# Mutations in a minibinder against a Deinococci plasmid stabilization system protein

The surface covered by the binder was a largely helical face of a plasmid stabilization system protein from Deinococci, bordered by a strand and mixing charged side chains with nonpolar ones. All structures and outcomes here were computed from models of the interface, not measured.

Target sequence: MTFEVVFTREADADLEAITDTRTRAAIIRKASELETEPMAKGKPLSGSLKDYRSLRAAGQRYRTIYQVGVLEGRVTVVVIGIRQEDDKRDVYGVAGKR

Starting binder: MTTEEQIRQAEAGMSITGELYIYFEREAATGKDEVEDPDVMSRQEAKNLAALAERYFNNYKAEREALRAQLAREQQ

In silico complex, binder last:
């Protein structure tokens, strides 16, 4: 089954903030993999993010947080950001606020 | 968010995806048919990603046009 990968307006803004084109391209390349088997890729999240999954991108520094709508055949990317456990800009902290 | 702000977001999407289209087209022009390193993009993968970027660009363009029509109605 092939899924349509779409980005929220907030995820578009996250991508816009990453001005390096090679990094953007790597993120998009990894996100395109979610067109197939999105529930077998990335890892499931827990707690307040229990309905989301996280995909590693751009040399494992970036995470793409997404939700799978199986009935709609759609993957919705909601956050793109870096993994920094001790930083308020950490992608998982941002995802929890959205 | 205002209709005008939504138009600016759609235009930003067009700009980003247009730049990605050019990037992937360049990668396709210089890519190899067979690549063993998973971190290296094959010619066909680059062509596929260029097509994806073009699709996103066209979606943003269509959204911008719909929003422009909406803005015109709001200003009557």
């Amino acid at each position: 089954m092939t899924f349509e990968v779409v980005f929220t307006r907030e995820a578009d803004a996250d991508l816009e903030a990453i001005t390096d084109t090679r990094t953007r391209a790597a993120i998009i390349r990894k996100a395109s993999e979610l067109e197939t088997e999105p529930m077998a890729k990335g890892k499931p999240l827990s707690g307040s993010l229990k309905d989301y999954r996280s995909l590693r991108a751009a040399g494992q520094r970036y995470r793409t947080i997404y939700q799978v709508g199986v009935l709609e055949g759609r993957v919705t990317v909601v956050v793109i950001g870096i993994r920094q456990e001790d930083d308020k800009r950490d992608v998982y902290g941002v995802a929890g606020k959205r | 968010m205002t209709t005008e702000e939504q138009i600016r977001q759609a235009e930003a999407g067009m700009s980003i995806t247009g730049e990605l289209y050019i990037y992937f087209e360049r990668e396709a022009a210089t890519g190899k048919d067979e690549v063993e390193d998973p971190d290296v993009m094959s010619r066909q993968e680059a062509k596929n990603l260029a097509a994806l970027a073009e699709r996103y660009f066209n979606n943003y363009k269509a959204e911008r046009e719909a929003l422009r029509a909406q803005l015109a109605r709001e200003q009557q």

The binder's first helix lay against target Leu15, Arg24 and Ala25. A loop and the second helix surrounded target Arg29, and that helix continued past target Glu35, Val5, Phe7 and Asp12. Each mutant was made from, and compared with, the best design so far, the incumbent. Mutations always refer to the binder.

## Leu20Pro

Leu20Pro was predicted to be very harmful. Leu20, in the first helix, had rested against target Arg24 and Ala25, and the mutant could not be placed reliably. Proline lacks a backbone amide hydrogen, so it probably disturbed the helix as well as removing leucine's packing.

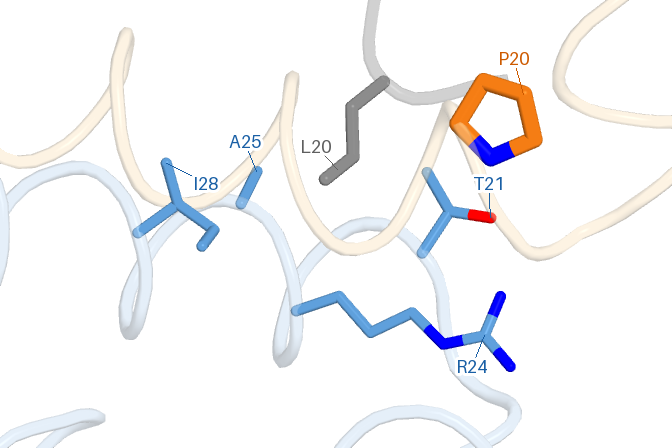
Leu20Pro overlaid on the incumbent's pose near target Arg24 and Ala25, with the old side chain gray, the new one orange and target residues blue. Dashes in these pictures mark polar contacts in a single prediction; the description keeps to bonds found in a majority of the models.

## Glu19Asn+Tyr23Asp+Tyr60His

This combination was also predicted to be severely harmful, and it left the binding geometry uncertain. Glu19 had formed a salt bridge with target Arg24, Tyr23 had covered target Thr21, Arg22 and Ala25, and Tyr60 had hydrogen-bonded to target Asp12. Losing a charge, a broad ring or a long reach could each have mattered.

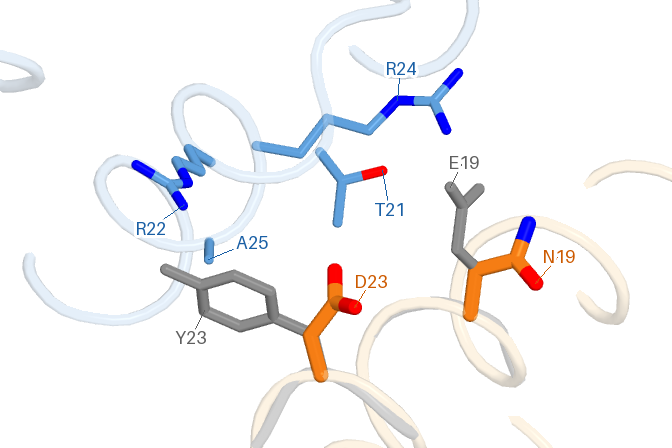
Tyr23Asp and Glu19Asn on the incumbent's pose, beside target Thr21, Arg22, Arg24 and Ala25.

## Pro38Arg+Asp39Asn+Tyr60Asp

These mutations were together predicted to be highly harmful. Loop residues Pro38 and Asp39 had made backbone hydrogen bonds to target Arg29, but no dependable pose remained. The loop became more positive beside an arginine and position 60 became negative beside target Asp12, so repulsion was plausible at either site.

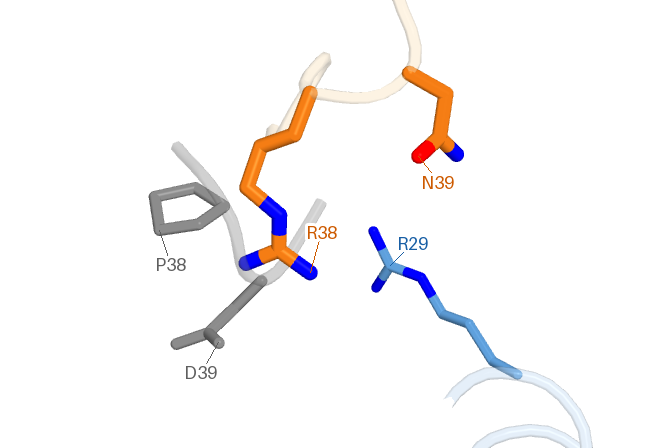
Pro38Arg and Asp39Asn on the incumbent's pose, next to target Arg29.

## Tyr56Phe

Tyr56Phe was predicted to be harmless, though no improvement, and was not kept. In the second helix, Tyr56 had hydrogen-bonded to the backbone of target Val5 and leaned on target Phe7. Phenylalanine only grazed Val5, and binder Met1 lost contact with target Arg9. The hydroxyl appeared dispensable.

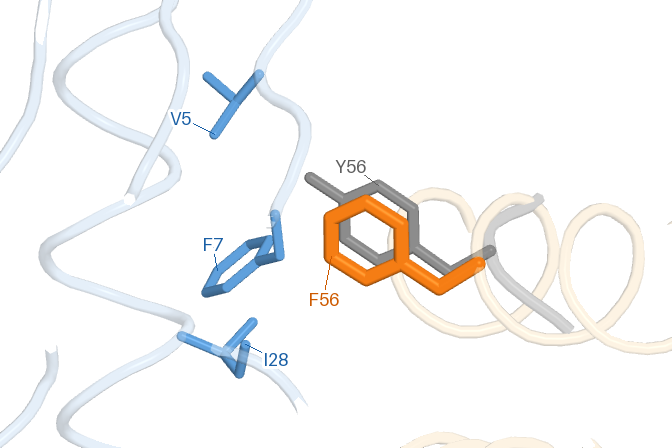
Tyr56Phe with target Val5, Phe7 and Ile28.

## Asp39Gly

The prediction for Asp39Gly was plainly harmful, with an uncertain pose. Glycine retains the backbone through which Asp39 had bonded to target Arg29, so the cost may have come from a looser loop or the loss of nearby negative charge.

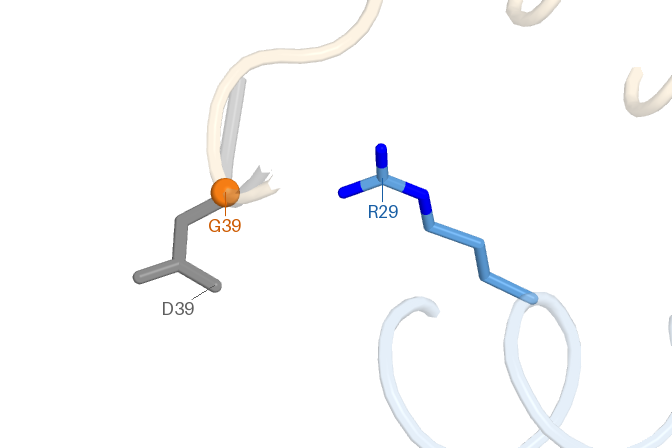
Asp39Gly beside target Arg29.

## Leu49Trp

Leu49Trp was predicted to be very harmful. Leu49, in the second helix, had sat against target Arg29, and the tryptophan mutant found no reliable placement. The large indole probably did not fit where leucine had.

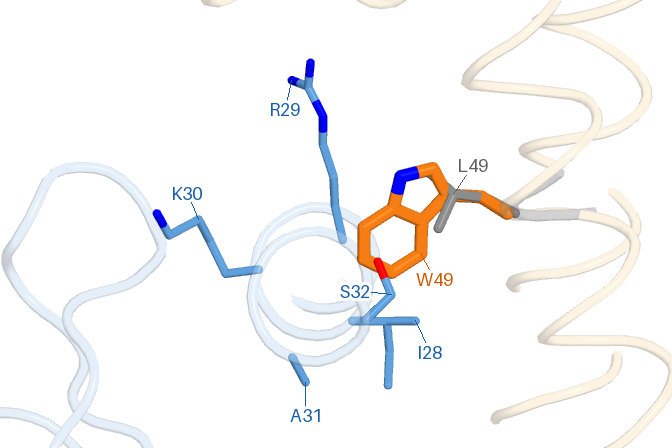
Leu49Trp on the incumbent's pose, near target Ile28, Arg29 and Ser32.

## Leu20Tyr+Phe24Gln+Leu52Tyr

A strongly harmful effect was predicted for this mutant, whose pose was unresolved. Leu20 and Phe24 had shared target Ala25, while Leu52 had only skimmed target Ile28, Ser32 and Glu35. Crowding by the tyrosines or loss of nonpolar cover at position 24 may have been responsible.

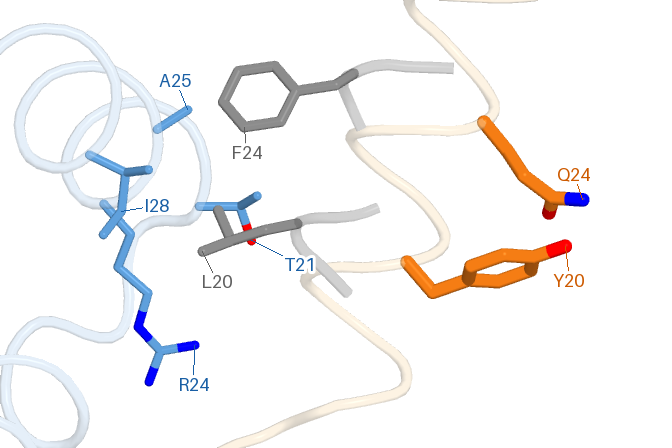
Leu20Tyr and Phe24Gln on the incumbent's pose, around target Arg24 and Ala25.

## Glu45Phe

Glu45Phe was predicted to be neutral and was not retained. Glu45, in the second helix, had lain against target Arg29 and formed a salt bridge with it. The mutant adopted another pose, with Phe45 against target Arg63, Ile82 and Arg83, so the result did not show that the original interface could spare the bridge.

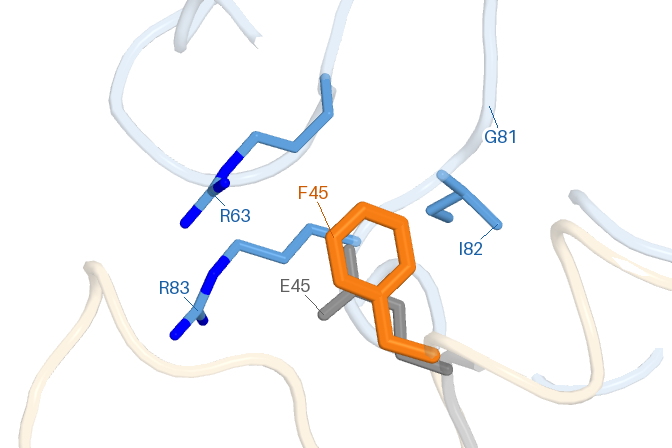
Glu45Phe near target Arg63, Ile82 and Arg83, with the old binder overlaid on the new pose.

## Glu19Lys

Glu19Lys was likewise predicted to be harmless, and the incumbent stayed. Charge reversal removed the salt bridge to target Arg24, and the binder settled differently, with Lys19 just brushing the target's Leu49. This again compared different binding modes.

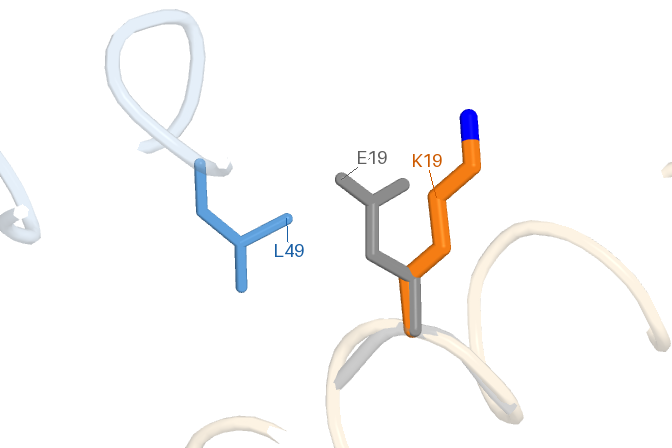
Glu19Lys near target Leu49, with the old binder overlaid on the new pose.

## Phe24Tyr+Leu49Gly+Arg55His

This set was predicted to be severely harmful and gave no trustworthy pose. It added a hydroxyl to the ring on target Ala25, removed the side chain on target Arg29, and shortened the partner in a salt bridge with target Glu35. Glycine may also have weakened the helix, but no single cause was isolated.

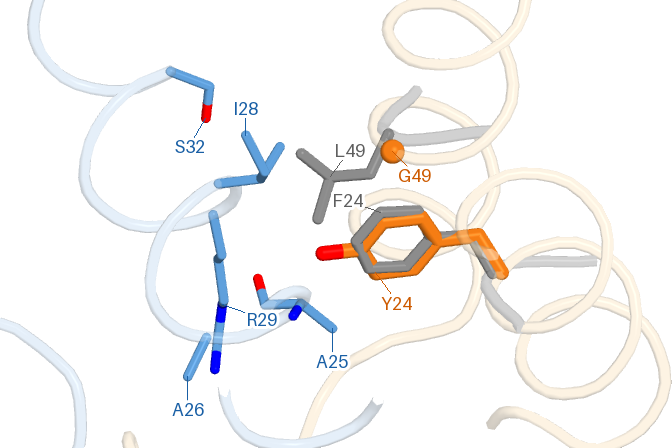
Phe24Tyr and Leu49Gly on the incumbent's pose, near target Ala25 and Arg29.

## Gln9Asp+Thr17Phe+Glu63Trp

Together these were predicted to be very helpful, and the mutant became the incumbent. Asp9 kept glutamine's contact with target Arg9 and added a salt bridge. Phe17 reached target Phe7 and Ile28, where threonine had made no steady contact. Position 63 had no stable partner before or after. Charge pairing and new nonpolar packing were both plausible contributors, but could not be separated.

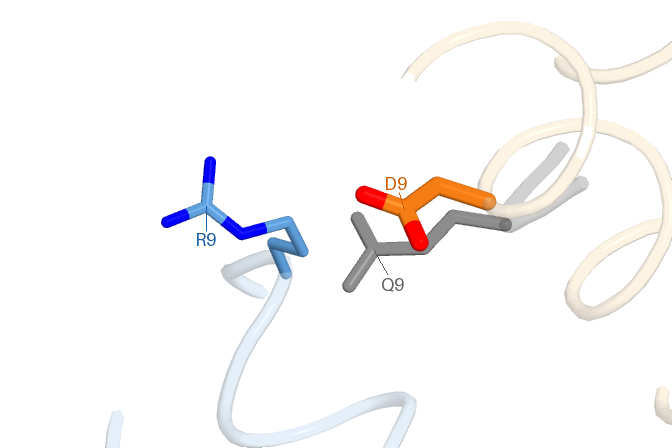
Gln9Asp beside target Arg9.

## Thr30Val+Tyr56His+Trp63Glu

This mutant was predicted to be clearly harmful. His56 preserved the hydrogen bond to the target Val5 backbone and the contact with target Phe7, but lost tyrosine's packing against Val5. Positions 30 and 63 had no steady target contact in either design, while binder Leu20 and Leu52 gained contacts with target Ile28 and Ser32, respectively. The contacts did not readily explain the decline.

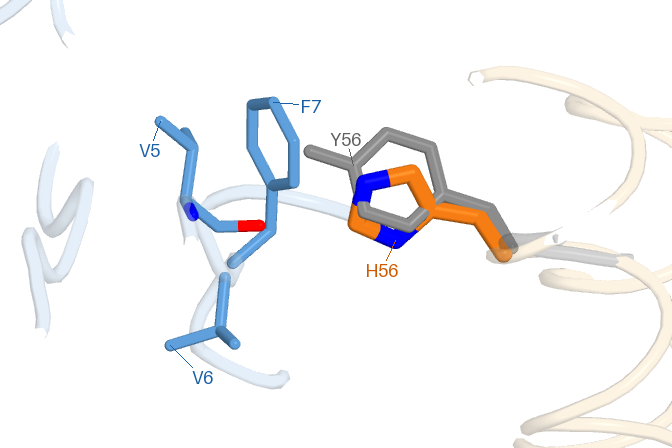
Tyr56His with target Val5, Val6 and Phe7.

## Ile16Arg

Ile16Arg was predicted to be highly harmful. Ile16, in the first helix, had nestled against target Leu15, Glu16 and Arg24. Arginine kept Leu15 and Glu16 and formed salt bridges with target Asp12 and Glu16, but left Arg24, and binder Asp39 lost its backbone bond to target Arg29. The new charge pairs apparently could not replace a compact hydrophobic fit.

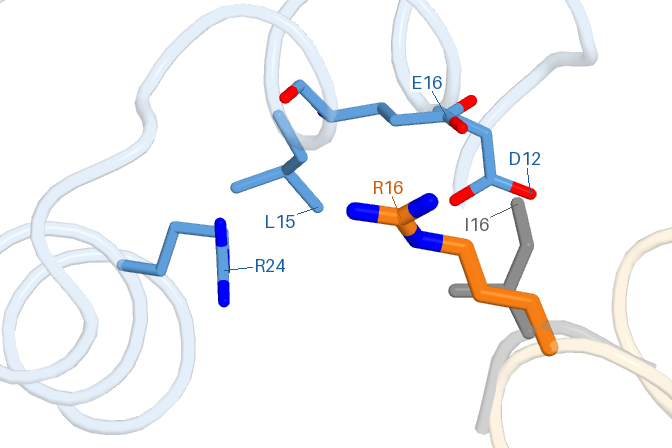
Ile16Arg among target Asp12, Leu15, Glu16 and Arg24, with the old binder overlaid on the new pose.

## Gly13Met

Gly13Met was predicted to be plainly helpful and was carried forward. Glycine had made no steady contact, whereas methionine lay against target Asp12. Binder Phe17 gained target Leu15 and Trp63 gained target Arg9, although Met1 and Asp9 stopped packing against Arg9 and the Glu19 bridge to target Arg24 disappeared. Methionine may have filled a gap while steadying the first helix.

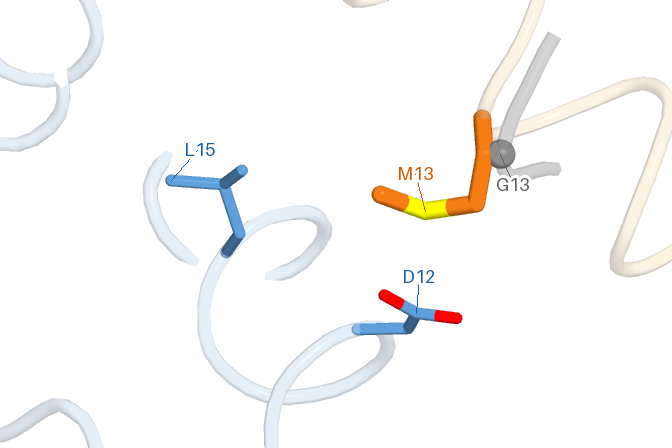
Gly13Met with target Asp12 and Leu15.

## Trp63Lys

The predicted effect of Trp63Lys was neutral, so tryptophan stayed. Lysine gave up the contact with target Arg9, while binder Met1 regained its own. The indole's contact seemed replaceable.

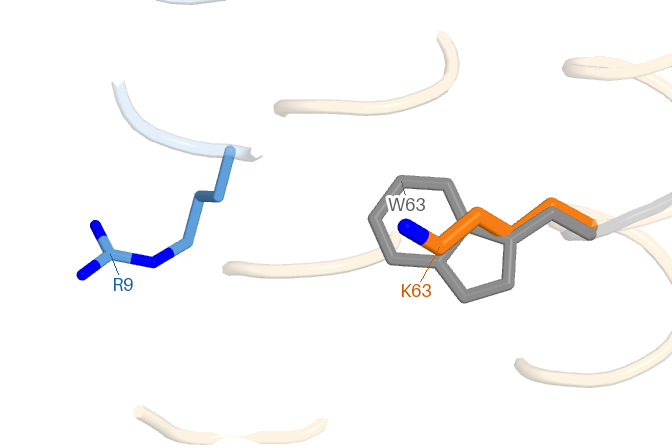
Trp63Lys near target Arg9.

## Met13Val+Met41Arg+Leu49Phe

This combination was predicted to be very harmful and could not be positioned with confidence. Met13 had touched target Asp12, and loop residue Met41 and Leu49 had both contacted target Arg29. Valine's shorter reach, repulsion between arginines or crowding by phenylalanine could each have contributed.

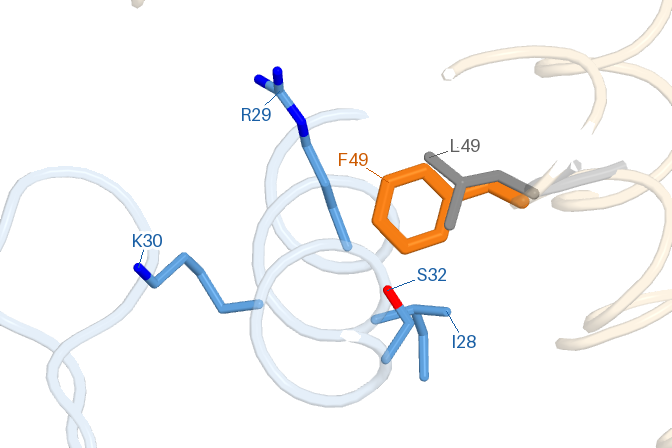
Leu49Phe on the incumbent's pose, near target Ile28, Arg29 and Ser32.

## The resulting design

The best design carried Gln9Asp+Gly13Met+Thr17Phe+Glu63Trp. Its modelled interface was confident, and it was predicted to be far better than the start.

Final binder: MTTEEQIRDAEAMMSIFGELYIYFEREAATGKDEVEDPDVMSRQEAKNLAALAERYFNNYKAWREALRAQLAREQQ

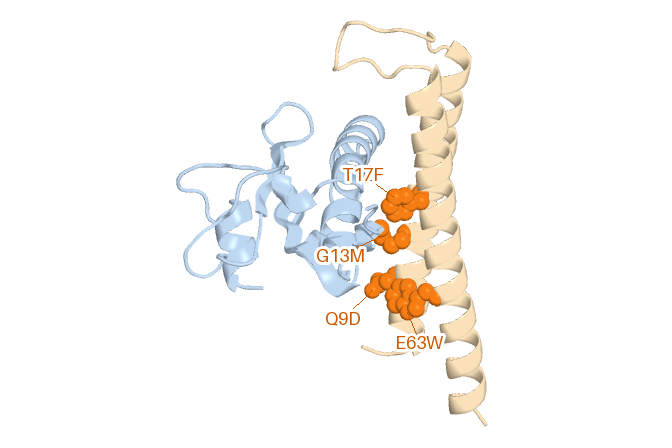
The final complex, with the target pale blue, the binder pale orange and side chains differing from the start as orange spheres.

## What the predictions favored

The predictions favored a nonpolar face on the binder's first helix: Met13 against target Asp12, Ile16 and Phe17 around target Leu15, and Leu20, Tyr23 and Phe24 over target Ala25. Single mutations supported methionine at 13, isoleucine at 16 and leucine at 20, whereas the rings were tested only in combinations.

Target Arg29 was held by the backbone of binder residues 38 to 40, nonpolar Met41 and Leu49, and acidic Glu45. Leucine was preferred at 49, since every mutant replacing it fared much worse. Binder Arg55 paired with target Glu35 and Tyr60 with target Asp12, although neither was tested alone. Position 56 accepted tyrosine or phenylalanine, and position 63 accepted tryptophan or lysine.

The changes to avoid were proline at 20, arginine at 16, glycine at 39 and tryptophan at 49. Overall, the predictions favored filling open space along the first helix while preserving the fit around target Arg29, and added salt bridges did not by themselves ensure a gain.